# Reading a nanobody interface on a DUF4288 protein

The target is a DUF4288 domain-containing protein from Pseudomonadota, and this sequence may be just one domain of it.

Target: MALVYVTDIEYQADIKVFAVNERYQADLCFFEVDRDYKANTEAKWFFEDKDYKATVKIYWVEHEYQADLKVFRVTQEHLAGWQKSHRLITRLGKYTY

The site spans strands and loops, mixing aromatic side chains with acidic ones. The binder is a 123-residue nanobody with three binding loops, CDR1 to CDR3.

Starting design: QVQLVESGGGLVQAGGSLRLSCAASGAGSSRYMITWFRQAPGKEREFVAAVSSDGDSTTYLPSVKGRFTISRDNAKNTVYLQMSSLKPEDTAVYYCGGTSLPWLYSAEFVSYWGQGTQVTVSS

This is the structural model for those sequences.
């Protein structure tokens, strides 16, 4: 489950993320969902308004070399997923009750 | 889900001013970048201005820079577009859009759209 909080303060983030321009450049393609209960995989992201509700806090960086994770937003759910092996697989979600 | 409601459009003489509002609501809406786009008849929807979620970063279409000012009141969760020195070529339907992605000013990456508000500038 990926409940994502975007922080404006870099040191508060769990991971630094860079948005790439082309799908083939991404580590993870994500599909944005409009309800928290729809974010049932790491590749389906719901953007939380409170940090305490989030499973992960991210900070957007301006350059690829600054990032822990490179992402590409897809507009079709079946295109979402990890594109390659990555050290952050399973780290974007928490157990939920 | 995020909902966006525009207001403030209307008919105005060239050289006049209008202030558009985009009221945002729903879970996560305070963390989105709010962007104004416009669409003139027969044209593609074009970027006008964007403001970051904290209100500190702004970006403008070059042809409106110096005439339009985007601002954000996070207490009211509302984004404003102050338009001054209006020209007939500014005539369009103005849309506010919410995006989760930084630096992406393309309409295709907007996650949530308002219904739009008409601005008509007469000569």
């Amino acid at each position: 489950m990926a409940l994502v909080y975007v922080t404006d303060i870099e040191y508060q983030a769990d991971i630094k993320v860079f948005a790439v321009n082309e799908r083939y450049q991404a580590d993870l393609c994500f599909f944005e969902v409009d309800r928290d209960y729809k974010a049932n995989t790491e590749a389906k992201w719901f953007f939380e308004d409170k940090d305490y509700k989030a499973t992960v806090k991210i900070y957007w960086v301006e350059h690829e070399y600054q990032a822990d994770l490179k992402v590409f937003r897809v507009t079709q759910e079946h295109l979402a997923g990890w594109q390659k092996s990555h050290r952050l697989i399973t780290r974007l979600g928490k157990y939920t009750y | 889900q995020v909902q966006l409601v525009e207001s403030g459009g209307g008919l105005v003489q060239a050289g006049g001013s209008l202030r558009l509002s985009c009221a945002a609501s729903g879970a996560g809406s305070s963390r989105y970048m709010i962007t104004w786009f416009r669409q003139a008849p027969g044209k593609e929807r074009e970027f006008v201005a964007a403001v970051s979620s904290d209100g500190d970063s702004t970006t403008y279409l070059p042809s409106v820079k110096g005439r339009f000012t985007i601002s954000r009141d996070n207490a009211k969760n509302t984004v404003y577009l102050q338009m001054s020195s209006l020209k007939p070529e500014d005539t369009a339907v103005y849309y506010c859009g919410g995006t989760s992605l930084p630096w992406l000013y393309s309409a295709e990456f907007v996650s949530y759209w308002g219904q739009g508000t008409q601005v008509t500038v007469s000569s």

Numbering is sequential along each chain, and every change is in the binder. Structures and outcomes alike are computed: the score reflects predicted binding, with nothing measured at the bench.

Initially, the binder's CDR1 meets target Tyr5, Asp8, Glu32, Phe47 and Asp49, while CDR2 sits near Asp8. CDR3 lies along the target's Phe30, Trp60 and Arg73 and reaches Glu32, Asp34 and Glu62.

## 1. A change in CDR3

Leu101Glu is inferior to the starting design by the score. The leucine rests against target Phe30, Trp60 and Arg73, whereas the glutamate variant has no reliable pose. Even with an arginine nearby, burying a charge against two aromatic rings is probably costly.

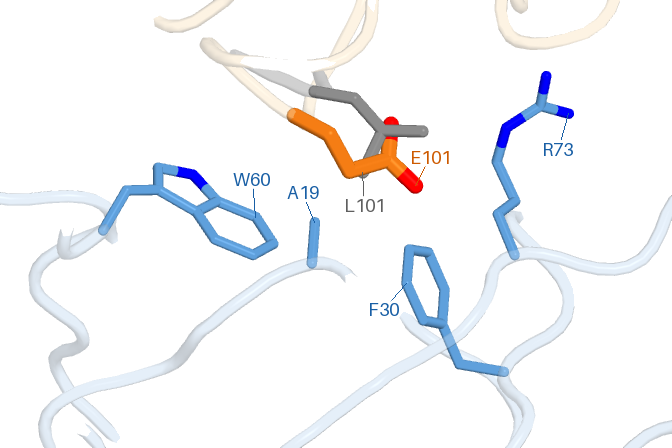
Leu101Glu near target Phe30, Trp60 and Arg73, with the old side chain gray, the new one orange and target residues blue. The close-ups each come from a single predicted structure, whose polar contacts are dashed; a bond that most other predictions lack is treated as absent in the text.

## 2. Changes in CDR2 and CDR3

Asp54Asn + Leu101Ile is far superior by the score and becomes the best design so far. Asp54 puts a negative charge beside target Asp8, while neutral asparagine hydrogen-bonds to it. Ile101 keeps the leucine's partners and adds target Ala19. Elsewhere, binder Ser30 gains hydrogen bonds to target Asp49, and binder Phe109 loses its backbone bond to Arg73. Relieved repulsion and fuller packing may both contribute.

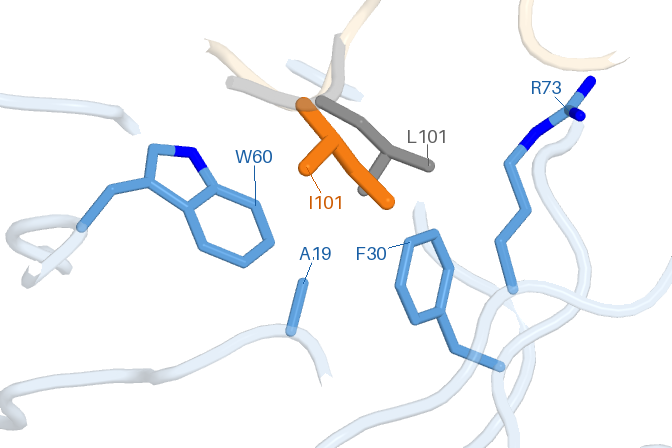
Leu101Ile among target Ala19, Phe30, Trp60 and Arg73.

## 3. Changes in CDR1 and CDR3

Ser30Asn + Arg31Lys + Ser111Phe is far inferior to the best design so far, and its placement is uncertain. In the parent, Ser30 bonds to target Asp49, Arg31 forms a salt bridge with Asp8, and Ser111 bonds to Glu32 and Arg73. Phenylalanine cannot replace that last hydroxyl, which is one plausible cause.

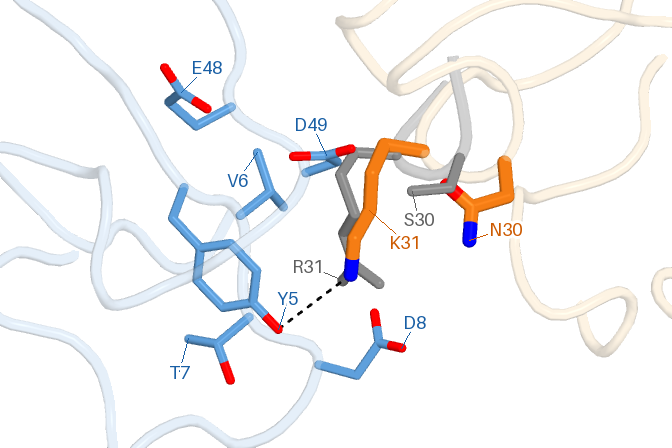
Arg31Lys and Ser30Asn near target Tyr5, Val6, Asp8 and Asp49.

## 4. Two serines of CDR3

The score rates Ser100Asn + Ser111Tyr as greatly inferior. Both serines hydrogen-bond to target Glu32, and Ser100 also lies against Phe47. No dependable complex emerges with the replacements. Both remain polar, so the difficulty may be their size.

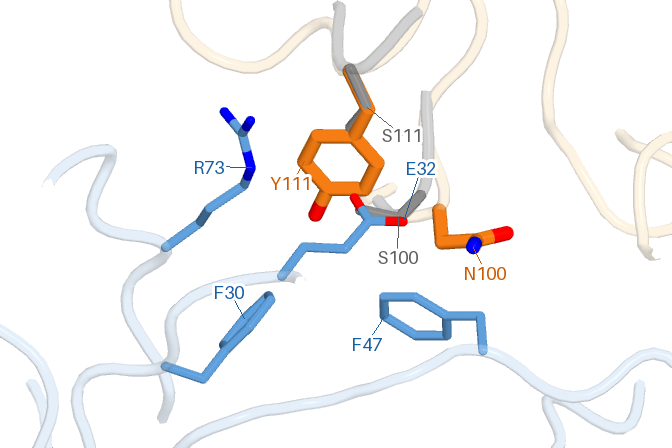
Ser100Asn and Ser111Tyr near target Phe30, Glu32, Phe47 and Arg73.

## 5. Changes in CDR1 and CDR3

Arg31Lys + Phe109Leu + Ser111Val is inferior by a wide margin, with no trustworthy pose. Phe109 only grazes target Arg73, so it has little contact to lose. Valine lacks the hydroxyl that links Ser111 to target Glu32 and Arg73, although shortening Arg31 could also matter.

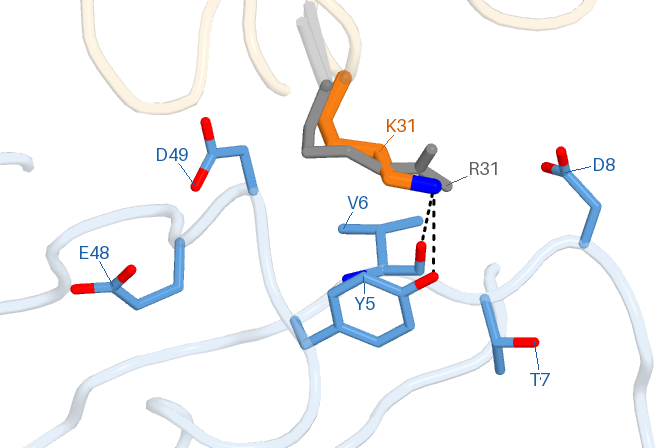
Arg31Lys near target Tyr5, Val6, Asp8 and Asp49.

## 6. A change in CDR3

Ser106Gly is superior by the score and is carried forward. Neither residue touches the target consistently, so contacts do not explain the gain. Glycine allows more backbone angles and may help the loop settle.

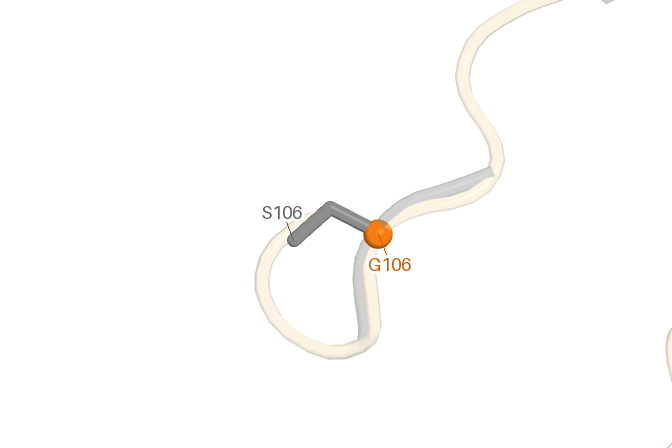
Ser106Gly, with no target residue close enough to draw.

## 7. Changes in CDR1 and CDR3

With Gly28Ser + Ile101Leu + Trp103Thr, the design is far inferior. Trp103 covers target Trp60, Val61 and Glu62, but the small threonine makes no lasting contact, and Leu101 gives up Ala19. Position 28 trades a bond to target Asp49 for one to the Phe47 backbone. Binder Ser30 loses its Asp49 bonds and Arg31 its salt bridge, while Phe109 regains its bond to Arg73. The damage seems spread over both loops.

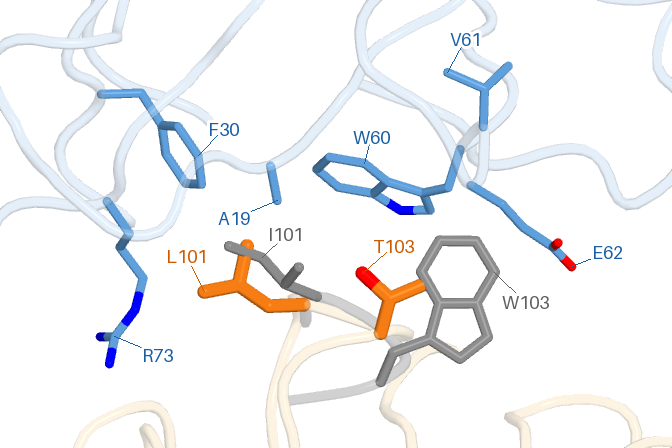
Ile101Leu and Trp103Thr near target Ala19, Phe30, Trp60, Val61 and Glu62.

## 8. Two changes in CDR1

Gly26Val + Ser30Lys proves much inferior by the score, and the binder cannot be placed with confidence. Gly26 only brushes target Asp49, while Ser30 hydrogen-bonds to it. Lysine complements that charge but may be too long, or valine may strain the loop.

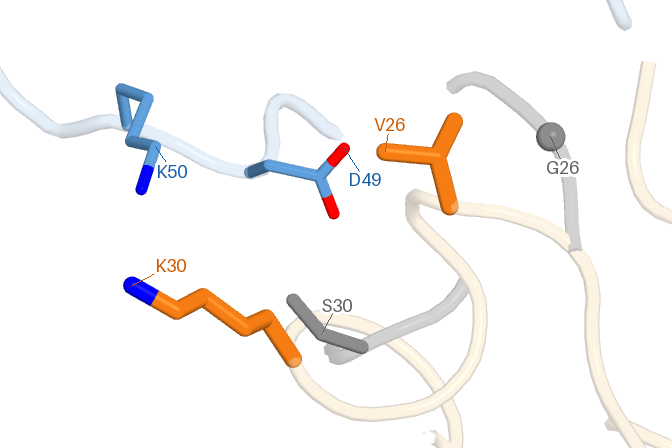
Ser30Lys and Gly26Val, laid onto the earlier design's pose, near target Asp49 and Lys50.

## 9. Changes in CDR1 and CDR3

Ala27Trp + Trp103Arg comes out far inferior. Where alanine hardly reaches the target, Trp27 contacts Phe46, Asp49 and Lys53 and bonds to Glu48. Arg103 keeps target Glu62 and finds Phe18 and the Ala19 backbone, but leaves Trp60 and Val61. Binder Gly28 and Ser30 also lose their bonds to Asp49. The new contacts apparently cannot repay those displaced.

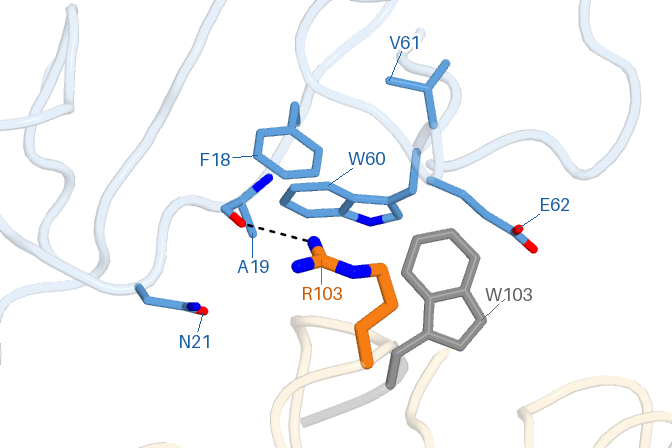
Trp103Arg near target Phe18, Ala19, Trp60, Val61 and Glu62.

## 10. Changes in all three loops

Arg31Lys + Asp56Arg + Leu104Arg is superior by the score, and all three changes are kept. Leu104 has no stable partner, whereas Arg104 hydrogen-bonds to target Asn21 and the Ala19 backbone. Lys31 retains target Tyr5, Val6 and Asp49 but drops the Asp8 salt bridge, and binder Ser30 loses its backbone bond to Asp49. Position 56 stays clear of the target.

Arg104's reach is a plausible source of the gain, though it is not isolated. Lys31 is tolerated here, which casts more suspicion on the Ser111 replacements in designs 3 and 5.

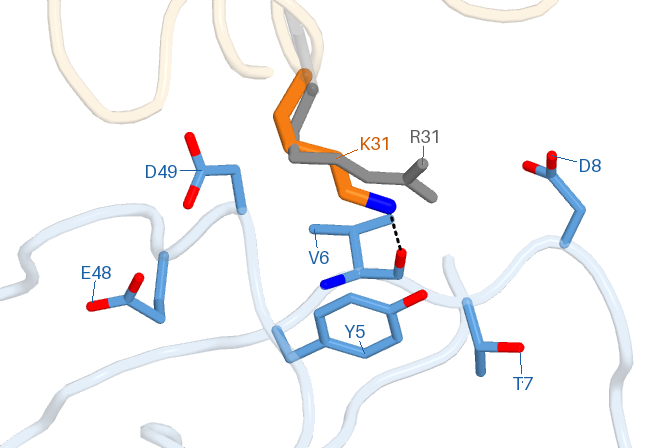
Arg31Lys beside target Tyr5, Val6, Asp8 and Asp49.

## 11. Two changes in CDR3

By the score, Trp103Gln + Glu108Ile is greatly inferior, and its binding mode is unresolved. Glu108 scarcely touches target Arg73, while Trp103 spreads across Trp60, Val61 and Glu62. Losing that broad ring is the likelier cause, consistent with the threonine and arginine variants.

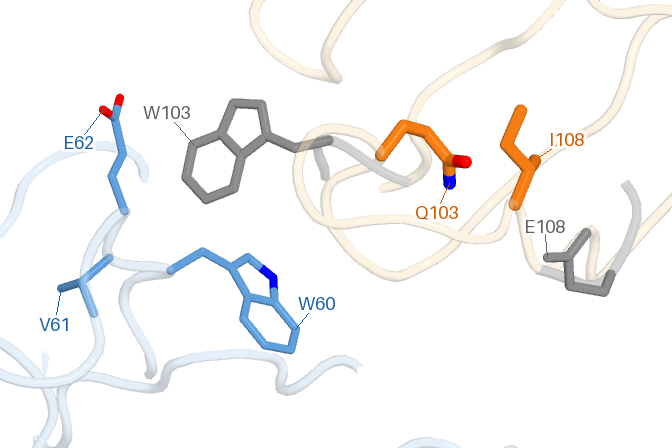
Trp103Gln and Glu108Ile, with target Trp60, Val61 and Glu62.

## 12. Changes in CDR1 and CDR3

Ala27Val + Phe109Glu is superior and takes over as the best design so far. Valine turns a glancing touch on target Phe46 into hydrophobic packing. Glu109, like the phenylalanine, only skims target Arg73, so any charge attraction is speculative. Binder Lys31 gains a bond to Tyr5, and Arg104 one to the Val20 backbone, while Gly28 and Lys31 loosen their hold on Asp49. A modest increase in bulk may suit position 27.

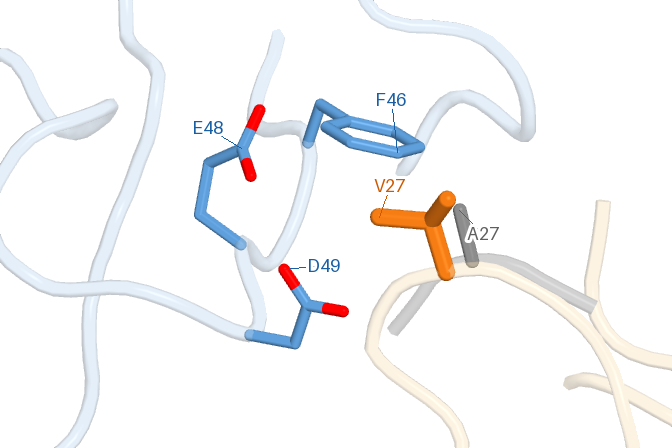
Ala27Val near target Phe46, Glu48 and Asp49.

## 13. Changes in CDR1 and CDR3

Gly28Leu + Tyr112Leu is far inferior by the score. Leu28 presses on target Phe46 through Asp49, a stretch glycine hardly touches, but Leu112 loses the tyrosine's contact with Asp34. Binder Gln1, Val27 and Tyr32 also stop packing against target Asp34, Phe46 and Glu32, respectively. The added bulk may displace CDR1.

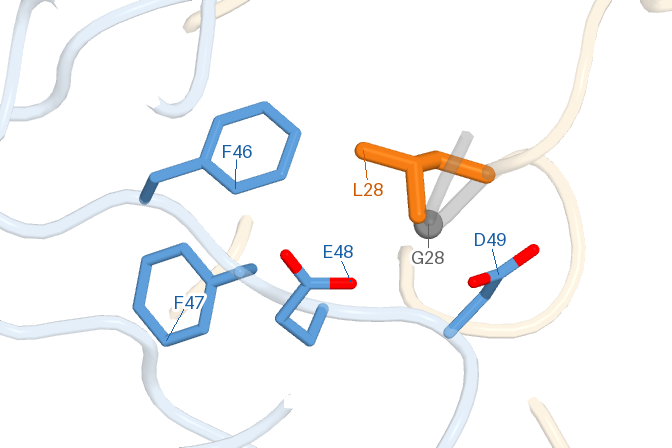
Gly28Leu beside target Phe46, Phe47, Glu48 and Asp49.

## 14. Changes in CDR1 and CDR3

The score finds Gly28Lys + Arg104Trp much inferior, and no convincing pose results. Arg104 bonds to target Asn21 and the backbones of Ala19 and Val20, a network tryptophan is poorly equipped to reproduce. Lysine may also crowd the space beside target Phe47 to Asp49 that glycine leaves open.

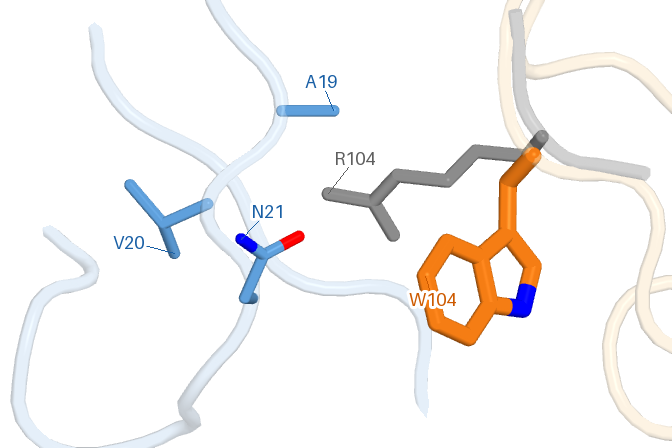
Arg104Trp near target Ala19, Val20 and Asn21.

## 15. Three changes in CDR3

Ser100Tyr + Ile101Arg + Arg104Gln is inferior by a large margin, leaving the binder's position in doubt. Tyrosine adds bulk where Ser100 meets target Glu32 and Phe47. Arginine brings charge to Ile101's largely hydrophobic patch, next to target Arg73. Glutamine shortens the side chain that reaches target Ala19 to Asn21. Any of these could be responsible.

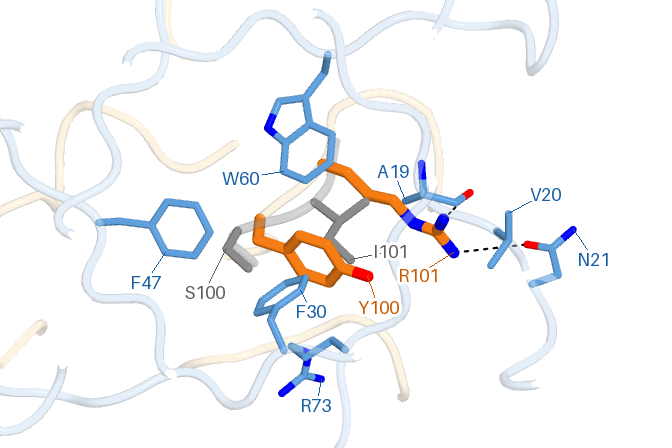
Ser100Tyr and Ile101Arg near target Ala19, Phe30, Phe47, Trp60 and Arg73.

## 16. Changes in all three loops

Gly28Ala + Asn54Ala + Tyr112Ile is far inferior by the score. Ala28 gains packing on target Glu48 and Asp49, but Ala54 cannot hydrogen-bond to Asp8, and Ile112 loses Asp34. Binder Tyr32 also slips off target Phe47. These losses seem to outweigh one added methyl group.

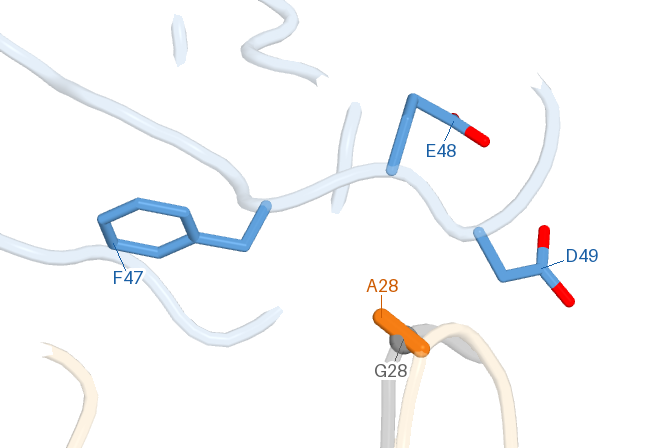
Gly28Ala near target Phe47, Glu48 and Asp49.

## What this target wants

Design 12 is the overall best, far superior to the start by the score and with a confidently predicted interface. It carries Ala27Val + Arg31Lys + Asp54Asn + Asp56Arg + Leu101Ile + Leu104Arg + Ser106Gly + Phe109Glu.

Final design: QVQLVESGGGLVQAGGSLRLSCAASGVGSSKYMITWFRQAPGKEREFVAAVSSNGRSTTYLPSVKGRFTISRDNAKNTVYLQMSSLKPEDTAVYYCGGTSIPWRYGAEEVSYWGQGTQVTVSS

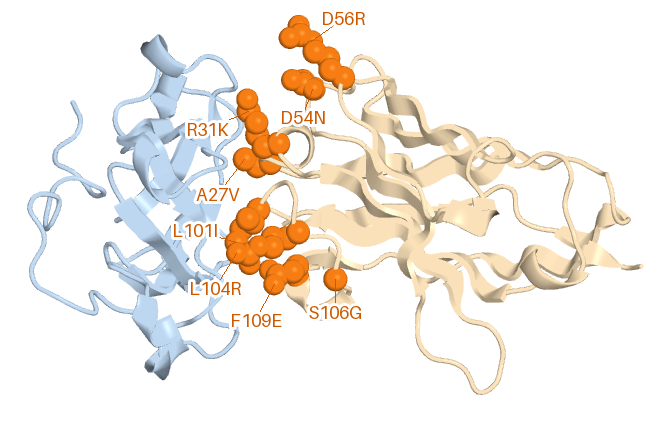
The final complex, with the target pale blue, the binder pale orange and side chains that differ from the start as orange spheres.

The predictions favor a hydrophobic CDR3 core, with Ile101, Pro102 and Trp103 gathered on target Trp60. Beside it, they favor small hydroxyl side chains at binder positions 100 and 111 for target Glu32, a long hydrogen-bond donor at 104 for Ala19 to Asn21, and glycine at 106.

Around this core, the preferred binder has a neutral amide at 54 facing target Asp8, a compact hydrophobe at 27 on Phe46, and lysine or arginine at 31 by Tyr5. It keeps Tyr32 against target Glu32 and Phe47, and Tyr112 against Asp34.

The predictions discourage charge at binder position 101, replacing Trp103, and enlarging Gly28, Ser30, Ser100 or Ser111. Most of these lessons come from combined changes, so the role of each position remains an inference.